# Fitting a minibinder to the helices of a transposase

The surface this binder covers is a largely helical face of an IS200/IS605 family transposase from the Terrabacteria group, where aromatic and small side chains lie among charged ones. The binder, a 94-residue minibinder, meets it with four strands.

Target sequence: MFYNKRTQSLYDLNYYLVIATNQKKSYISEKQSTLLKRHFLKVAKTYSVHLLYWEYHDFYIEISFSVDKGQTSVSDFVAVFKSTSSFNIKKYFPEILDERIESKPFWNKGYFLKTLGSVSEKEKDEWLKKLK

Starting binder: MSEELRRKAEEFFNKVLEEFPDIIDLKEAEIPPLESYGQDGKPIEGYYISPFAKSSDEIVEYSKKLAEKLGLTLQIIIFEEEDGVEIFLIVRLA

Predicted starting complex, target first:
Amino acid sequence: MFYNKRTQSLYDLNYYLVIATNQKKSYISEKQSTLLKRHFLKVAKTYSVHLLYWEYHDFYIEISFSVDKGQTSVSDFVAVFKSTSSFNIKKYFPEILDERIESKPFWNKGYFLKTLGSVSEKEKDEWLKKLK
Amino acid sequence: MSEELRRKAEEFFNKVLEEFPDIIDLKEAEIPPLESYGQDGKPIEGYYISPFAKSSDEIVEYSKKLAEKLGLTLQIIIFEEEDGVEIFLIVRLA
């Protein structure tokens, strides 16, 4: 939850994201996950995104994150992360990739994105109490 | 991809490579475009290079001035490694 004193606004914007490798190739182990998570954190910093949960699997990653600003383009954030991390994975782990991923992105084109959370009467009432 | 962005991005990257030839990861390489992943299906227009250098300060300062001159927005992402820094220079139309 994020409170913006300048606008007197309260944000609680949380998302659940799943990204998968192209053709569901089992390219993700602990080494790839470590690089990808570090990469995620660096890109997230430029978008005021905060990582909440990270779980890797052989061909997909589950990610939960929060966003500080209502204006943040979540789709742009995901696009930048997938593109730049695809470049770095290919750069640092070329030996794990088979030839069928040559000119293709590391990630599948699509992703699963959903909002998280529920509305709390208590949180609404607390914010209302702060109003002048 | 817009032709204006393509031309300006190529000029930007060529000038950065010319100014810092020893710090670009090896090749006079084609600059890979940003992969487009709009959830609404719209392309995400941008270009980037990822130079590797001992430090980022001079490259970042030069790149900011150049991007402004060319009418580009510049996003910079820095990954600090044990033997240097990897720098993503991402440009889009201003």

All structures and outcomes here are computed, and none has been confirmed by experiment. Each step mutates the best design so far and is compared with it.

## Step 1: E35K+I77F

E35K+I77F leaves a far weaker binder in the prediction. Beforehand, binder Glu35 on strand 1 makes a backbone hydrogen bond to target Ser83, and Ile77 on strand 3 rests against target Lys42 and Val43. The variant cannot be placed reliably, so the charge reversal, the bulkier ring or both could be responsible.

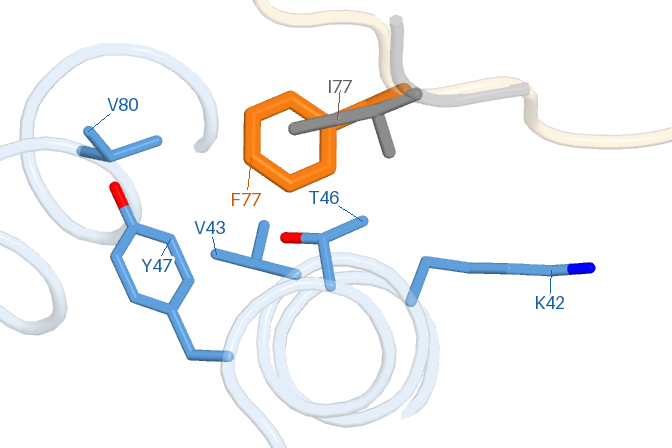
I77F overlaid on the earlier pose, with the old side chain gray, the new one orange and target residues, including Lys42 and Val43, blue. Only one of the repeated predictions is pictured each time, with dashes for its possible hydrogen bonds; a bond that most other predictions lack is treated as absent in the text.

## Step 2: Y37E+E86L

For Y37E+E86L, the predicted outcome is a gain of affinity, and both mutations carry forward. On strand 1, position 37 trades packing against target Ala79, Lys82 and Lys109 for backbone hydrogen bonds to Ser73 and Ser75. On strand 4, position 86 gives up its polar bonds to target Asn88, Lys91 and Tyr92, which leucine only grazes. Strand 1 may sit better, but neither mutation can take the credit alone.

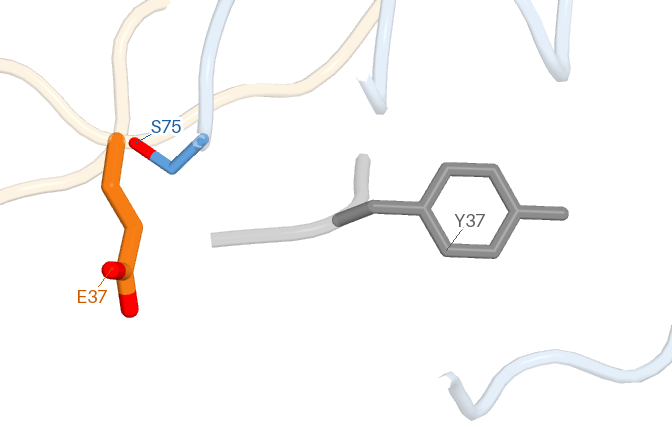
Y37E beside target Ser75, with the old binder overlaid on the new pose.

## Step 3: I44R

After I44R, modelled binding is sharply reduced. Binder Ile44 on strand 2 has no lasting target contact at this stage, and arginine only brushes target Asp76. Bringing in a large charged group without pairing it may be costly, though the contacts hardly explain so large a drop.

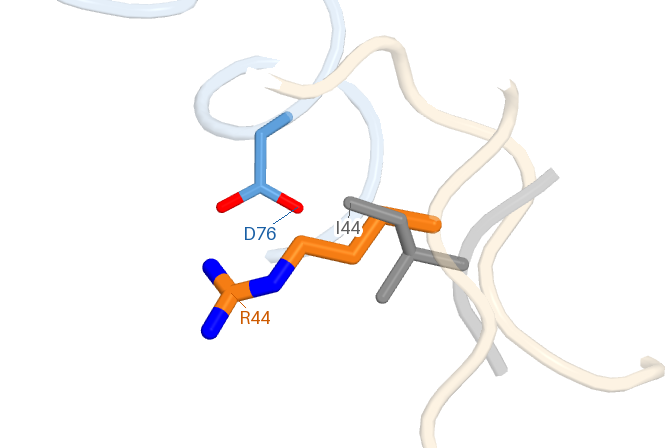
I44R with target Asp76.

## Step 4: P51L

Here's what P51L does to this binder: it lowers predicted affinity. Neither residue at this strand 2 position holds a target contact, so the effect is probably indirect. Other contacts rearrange, and the losses include binder Asp25's salt bridge to target Lys91 and binder Tyr48's packing against target Phe87.

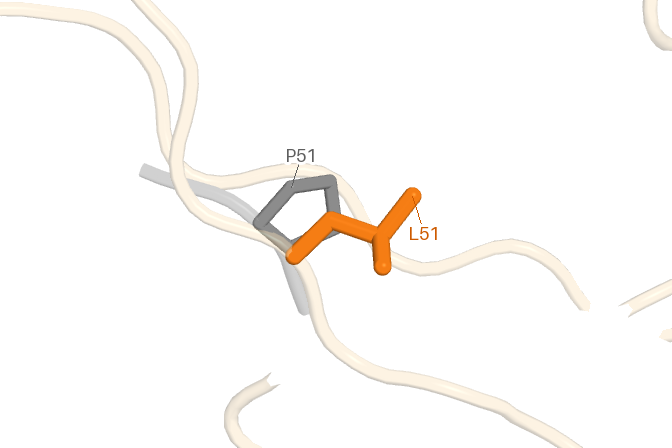
P51L, with no target residue near enough to draw.

## Step 5: F88L

F88L is expected to make the binder far less potent than the best design so far. Binder Phe88 on strand 4 nestles among target His39, Thr84 and Phe87, and with leucine no dependable pose emerges. The smaller, branched side chain probably cannot replace the ring's flat surface.

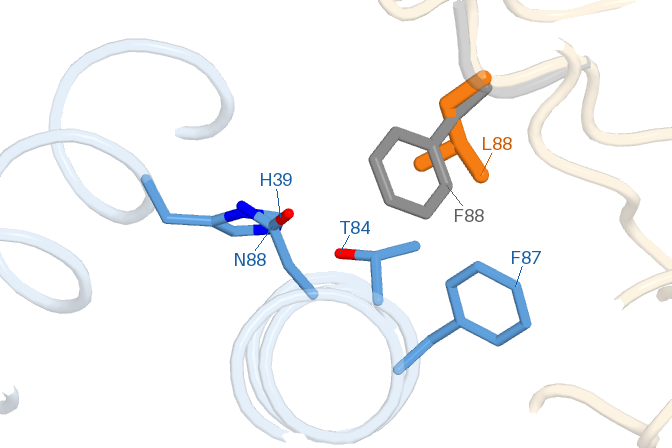
F88L overlaid on the earlier pose, with target His39, Thr84, Phe87 and Asn88.

## Step 6: Y48Q

Y48Q yields a weaker predicted binder. On strand 2, binder Tyr48 hydrogen-bonds to target Ser83 and lies against Ser83, Thr84 and Phe87. Glutamine keeps the hydrogen bond but misses Phe87, and the lost nonpolar contact may matter in this background.

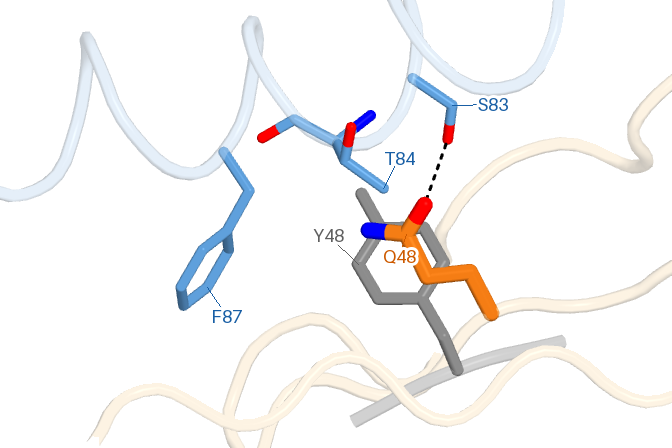
Y48Q with target Ser83, Thr84 and Phe87.

## Step 7: I44R+Y48L

For I44R+Y48L, the computed outcome is a loss of affinity. Binder Arg44 now forms a salt bridge with target Asp76, while Leu48 covers target Ser83 and Thr84 without tyrosine's hydrogen bonds or its reach to Phe87. The loss is milder than with I44R alone, suggesting that leucine makes the arginine easier to accommodate.

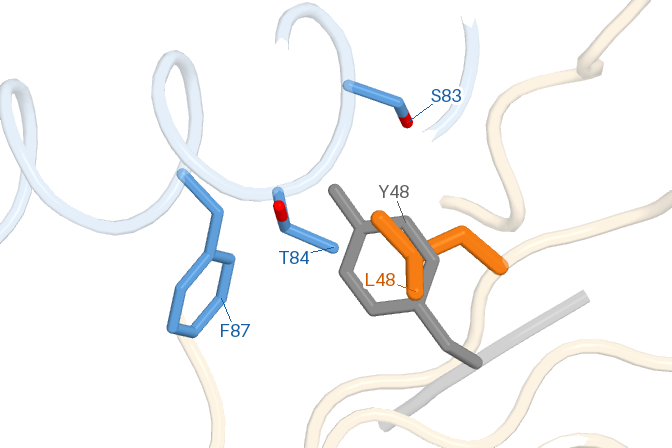
Y48L with target Ser83, Thr84 and Phe87.

## Step 8: L34F

Predicted binding after L34F is greatly reduced. Binder Leu34 on strand 1 leans on target Val80, whereas the phenylalanine variant has no trustworthy placement. Both side chains are hydrophobic, so size or shape is the likelier problem.

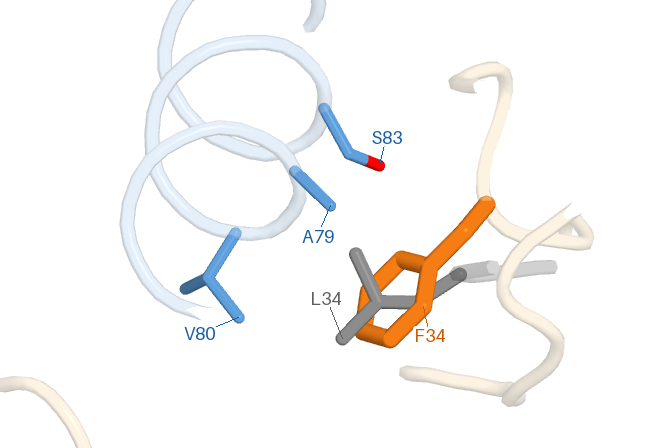
L34F with target Ala79, Val80 and Ser83.

## Step 9: S36R+Y48L

S36R+Y48L lowers the binder's modelled affinity. Binder Ser36 on strand 1 hydrogen-bonds to target Asp76, but arginine, despite its complementary charge, finds no stable partner. Binder Leu48 only skims target Ser83 and Thr84, so both positions surrender contacts.

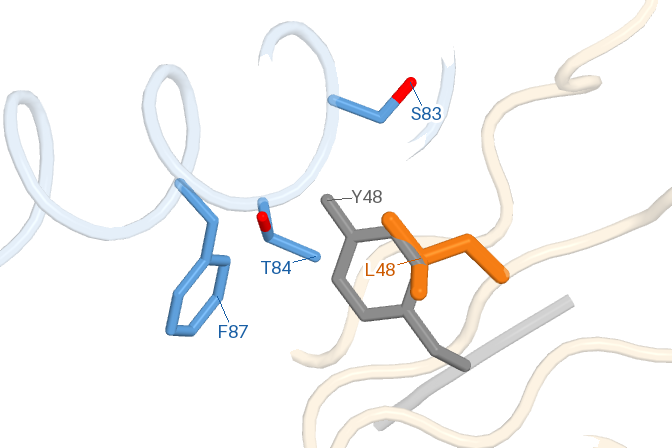
Y48L beside target Ser83, Thr84 and Phe87.

## Step 10: F88N

F88N is predicted to render the binder much less potent. The ring that fits against target His39, Thr84 and Phe87 gives way to a small polar amide, and the pose becomes uncertain. As with leucine, too little packing surface is a plausible cause.

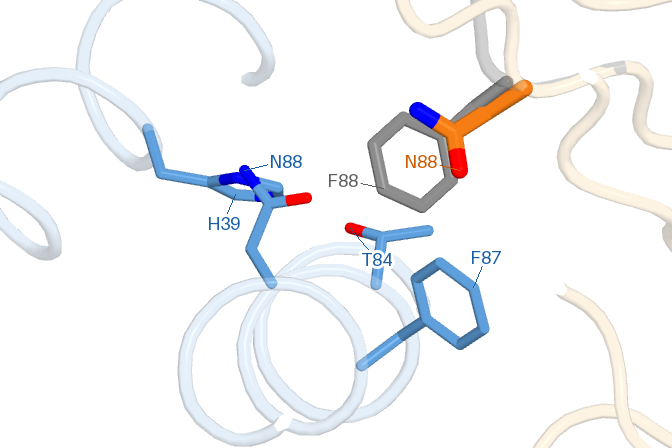
F88N with target His39, Thr84, Phe87 and Asn88.

## Step 11: P32Q+Y48L

P32Q+Y48L leaves a stronger binder in the prediction, and both mutations are kept. Position 32 on strand 1 shifts from grazing target Phe87 to grazing Ser83, while binder Leu48 sits against target Ser83 and Thr84. Elsewhere, binder Glu30 takes up contact with target Phe87, and binder Glu37 pairs with target Lys109.

Y48L also appears in two losing pairs, so its partner matters. Replacing the rigid proline may let strand 1 resettle and make up for the missing tyrosine.

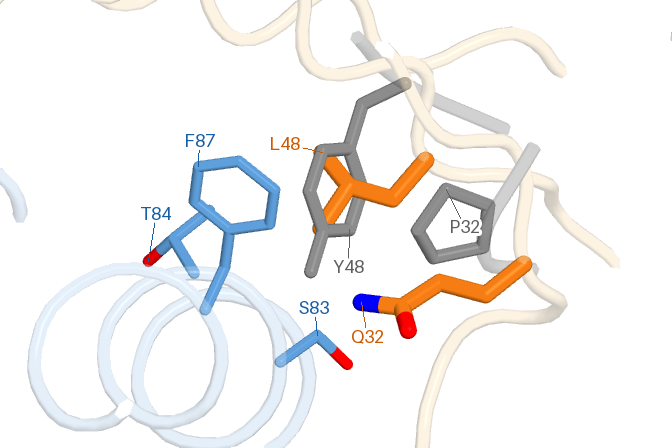
P32Q+Y48L with target Ser83, Thr84 and Phe87.

## Step 12: E30V+Q39K

The prediction for E30V+Q39K is a loss of affinity. Position 30 on strand 1 still meets target Phe87, while loop position 39 moves its faint contact from target Tyr111 and Leu113 to Ser75. The salt bridge between binder Glu37 and target Lys109 disappears, which may contribute.

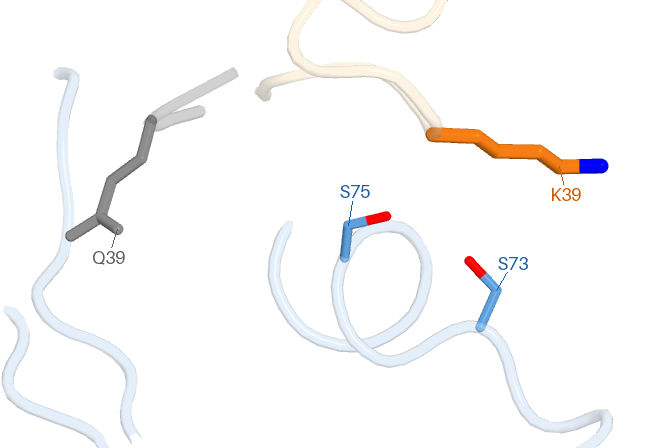
Q39K with target Ser73 and Ser75, the old binder overlaid on the new pose.

## Step 13: E35H+I78V

After E35H+I78V, computed binding is reduced. Binder Glu35 has a backbone hydrogen bond to target Ser83 and touches target Pro105, whereas histidine only brushes target Ala79. Position 78 on strand 3 keeps its backbone bond to target Lys42. That points toward position 35 without isolating it.

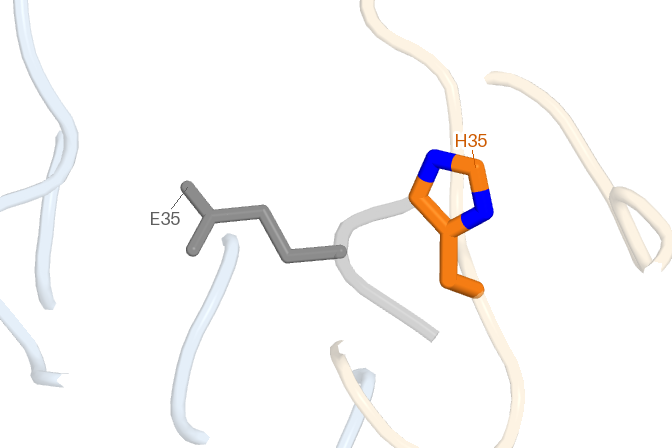
E35H, with the old binder overlaid on the new pose and no target residue near enough to draw.

## Step 14: P51L

Here's what P51L does to the current binder: it raises predicted affinity, and it carries forward. Position 51 still holds no target contact, and the contacts offer no explanation. The same mutation loses in step 4, before P32Q+Y48L, so its value depends on the surrounding sequence.

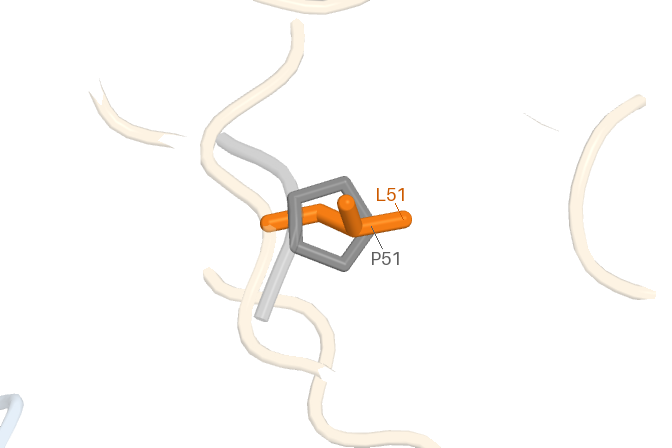
P51L, with no target residue in drawing range.

## Step 15: Q75W

Q75W is expected to make the binder less potent than the best design so far. Binder Gln75 on strand 3 hydrogen-bonds to target Tyr47. Tryptophan lies against target Thr46 and Tyr47 without that bond, and the extra packing apparently fails to compensate.

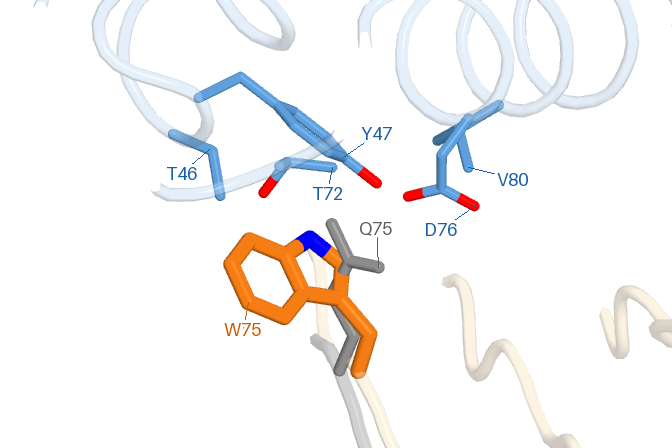
Q75W with target residues including Thr46 and Tyr47.

## Step 16: I44K

I44K gives a stronger predicted binder and is kept. Isoleucine only skims target Ser75, Asp76 and Ala79, while lysine forms a salt bridge with Asp76. That pairing plausibly helps, even as binder Glu35 loses its backbone bond to target Ser83. Arginine makes the same bridge in a losing pair in step 7, so shape or background probably counts too.

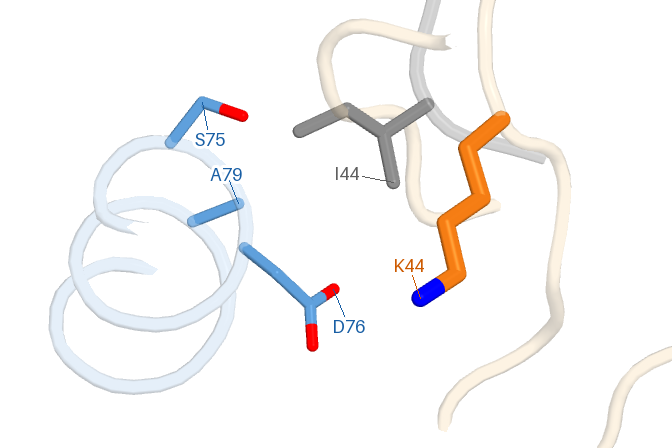
I44K with target Ser75, Asp76 and Ala79.

## Step 17: E30M+K44H

For E30M+K44H, the predicted outcome is about the same affinity, and the pair is not adopted. Binder Met30 meets target Phe87 as glutamate does, and His44 replaces the salt bridge to target Asp76 with a hydrogen bond. A polar partner may suffice there, unless the two mutations offset each other.

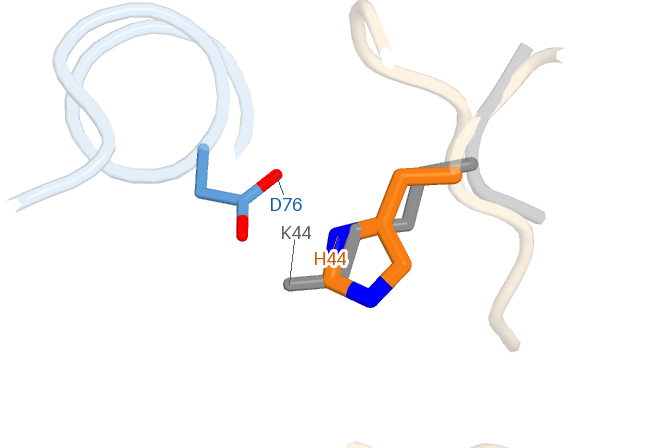
K44H with target Asp76.

## Step 18: F88W

Modelled binding after F88W is sharply reduced. Tryptophan still contacts target His39, Thr84 and Phe87, but binder Ile78 loses its backbone bond to target Lys42, and binder Leu86 its packing against target Asn88. The larger ring may nudge the neighboring interface out of place.

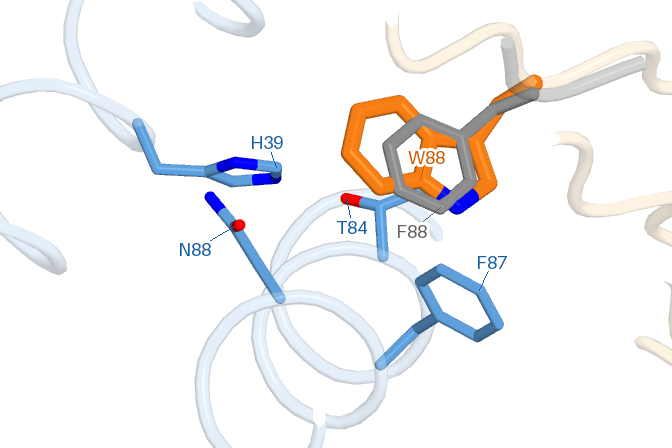
F88W with target His39, Thr84, Phe87 and Asn88.

## The best design

The best design overall carries P32Q+Y37E+I44K+Y48L+P51L+E86L. It is predicted to bind far better than the start, with a confidently modelled interface.

Final binder: MSEELRRKAEEFFNKVLEEFPDIIDLKEAEIQPLESEGQDGKPKEGYLISLFAKSSDEIVEYSKKLAEKLGLTLQIIIFEEEDGVLIFLIVRLA

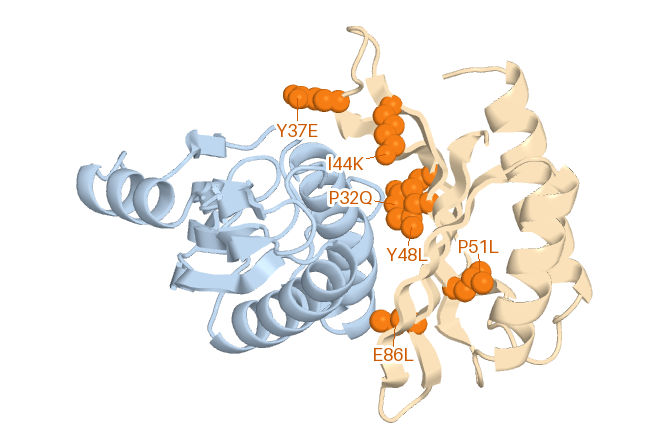
The final complex, with the target pale blue, the binder pale orange and side chains that differ from the start as orange spheres.

## What this target wants from a binder

The predictions most clearly favor phenylalanine at binder position 88, against target His39, Thr84 and Phe87. Smaller, polar and larger replacements all fare far worse. They also prefer leucine to phenylalanine at 34, near target Ala79 and Val80, and hydrogen-bonding glutamine to tryptophan at 75, beside target Tyr47.

Around target Asp76, they favor polar and positive partners, supplied by binder Ser36, Lys44 and Arg92, although the last is never varied. Binder Glu37 with Leu86, and Gln32 with Leu48, are supported as pairs, and Leu51 helps only once the latter pair is present.

The predictions argue against adding aromatic bulk where side chains already fit, and against assuming that arginine will help because an acid is nearby. More tentatively, they favor keeping binder Glu35 and Ile77, which are changed only within losing pairs.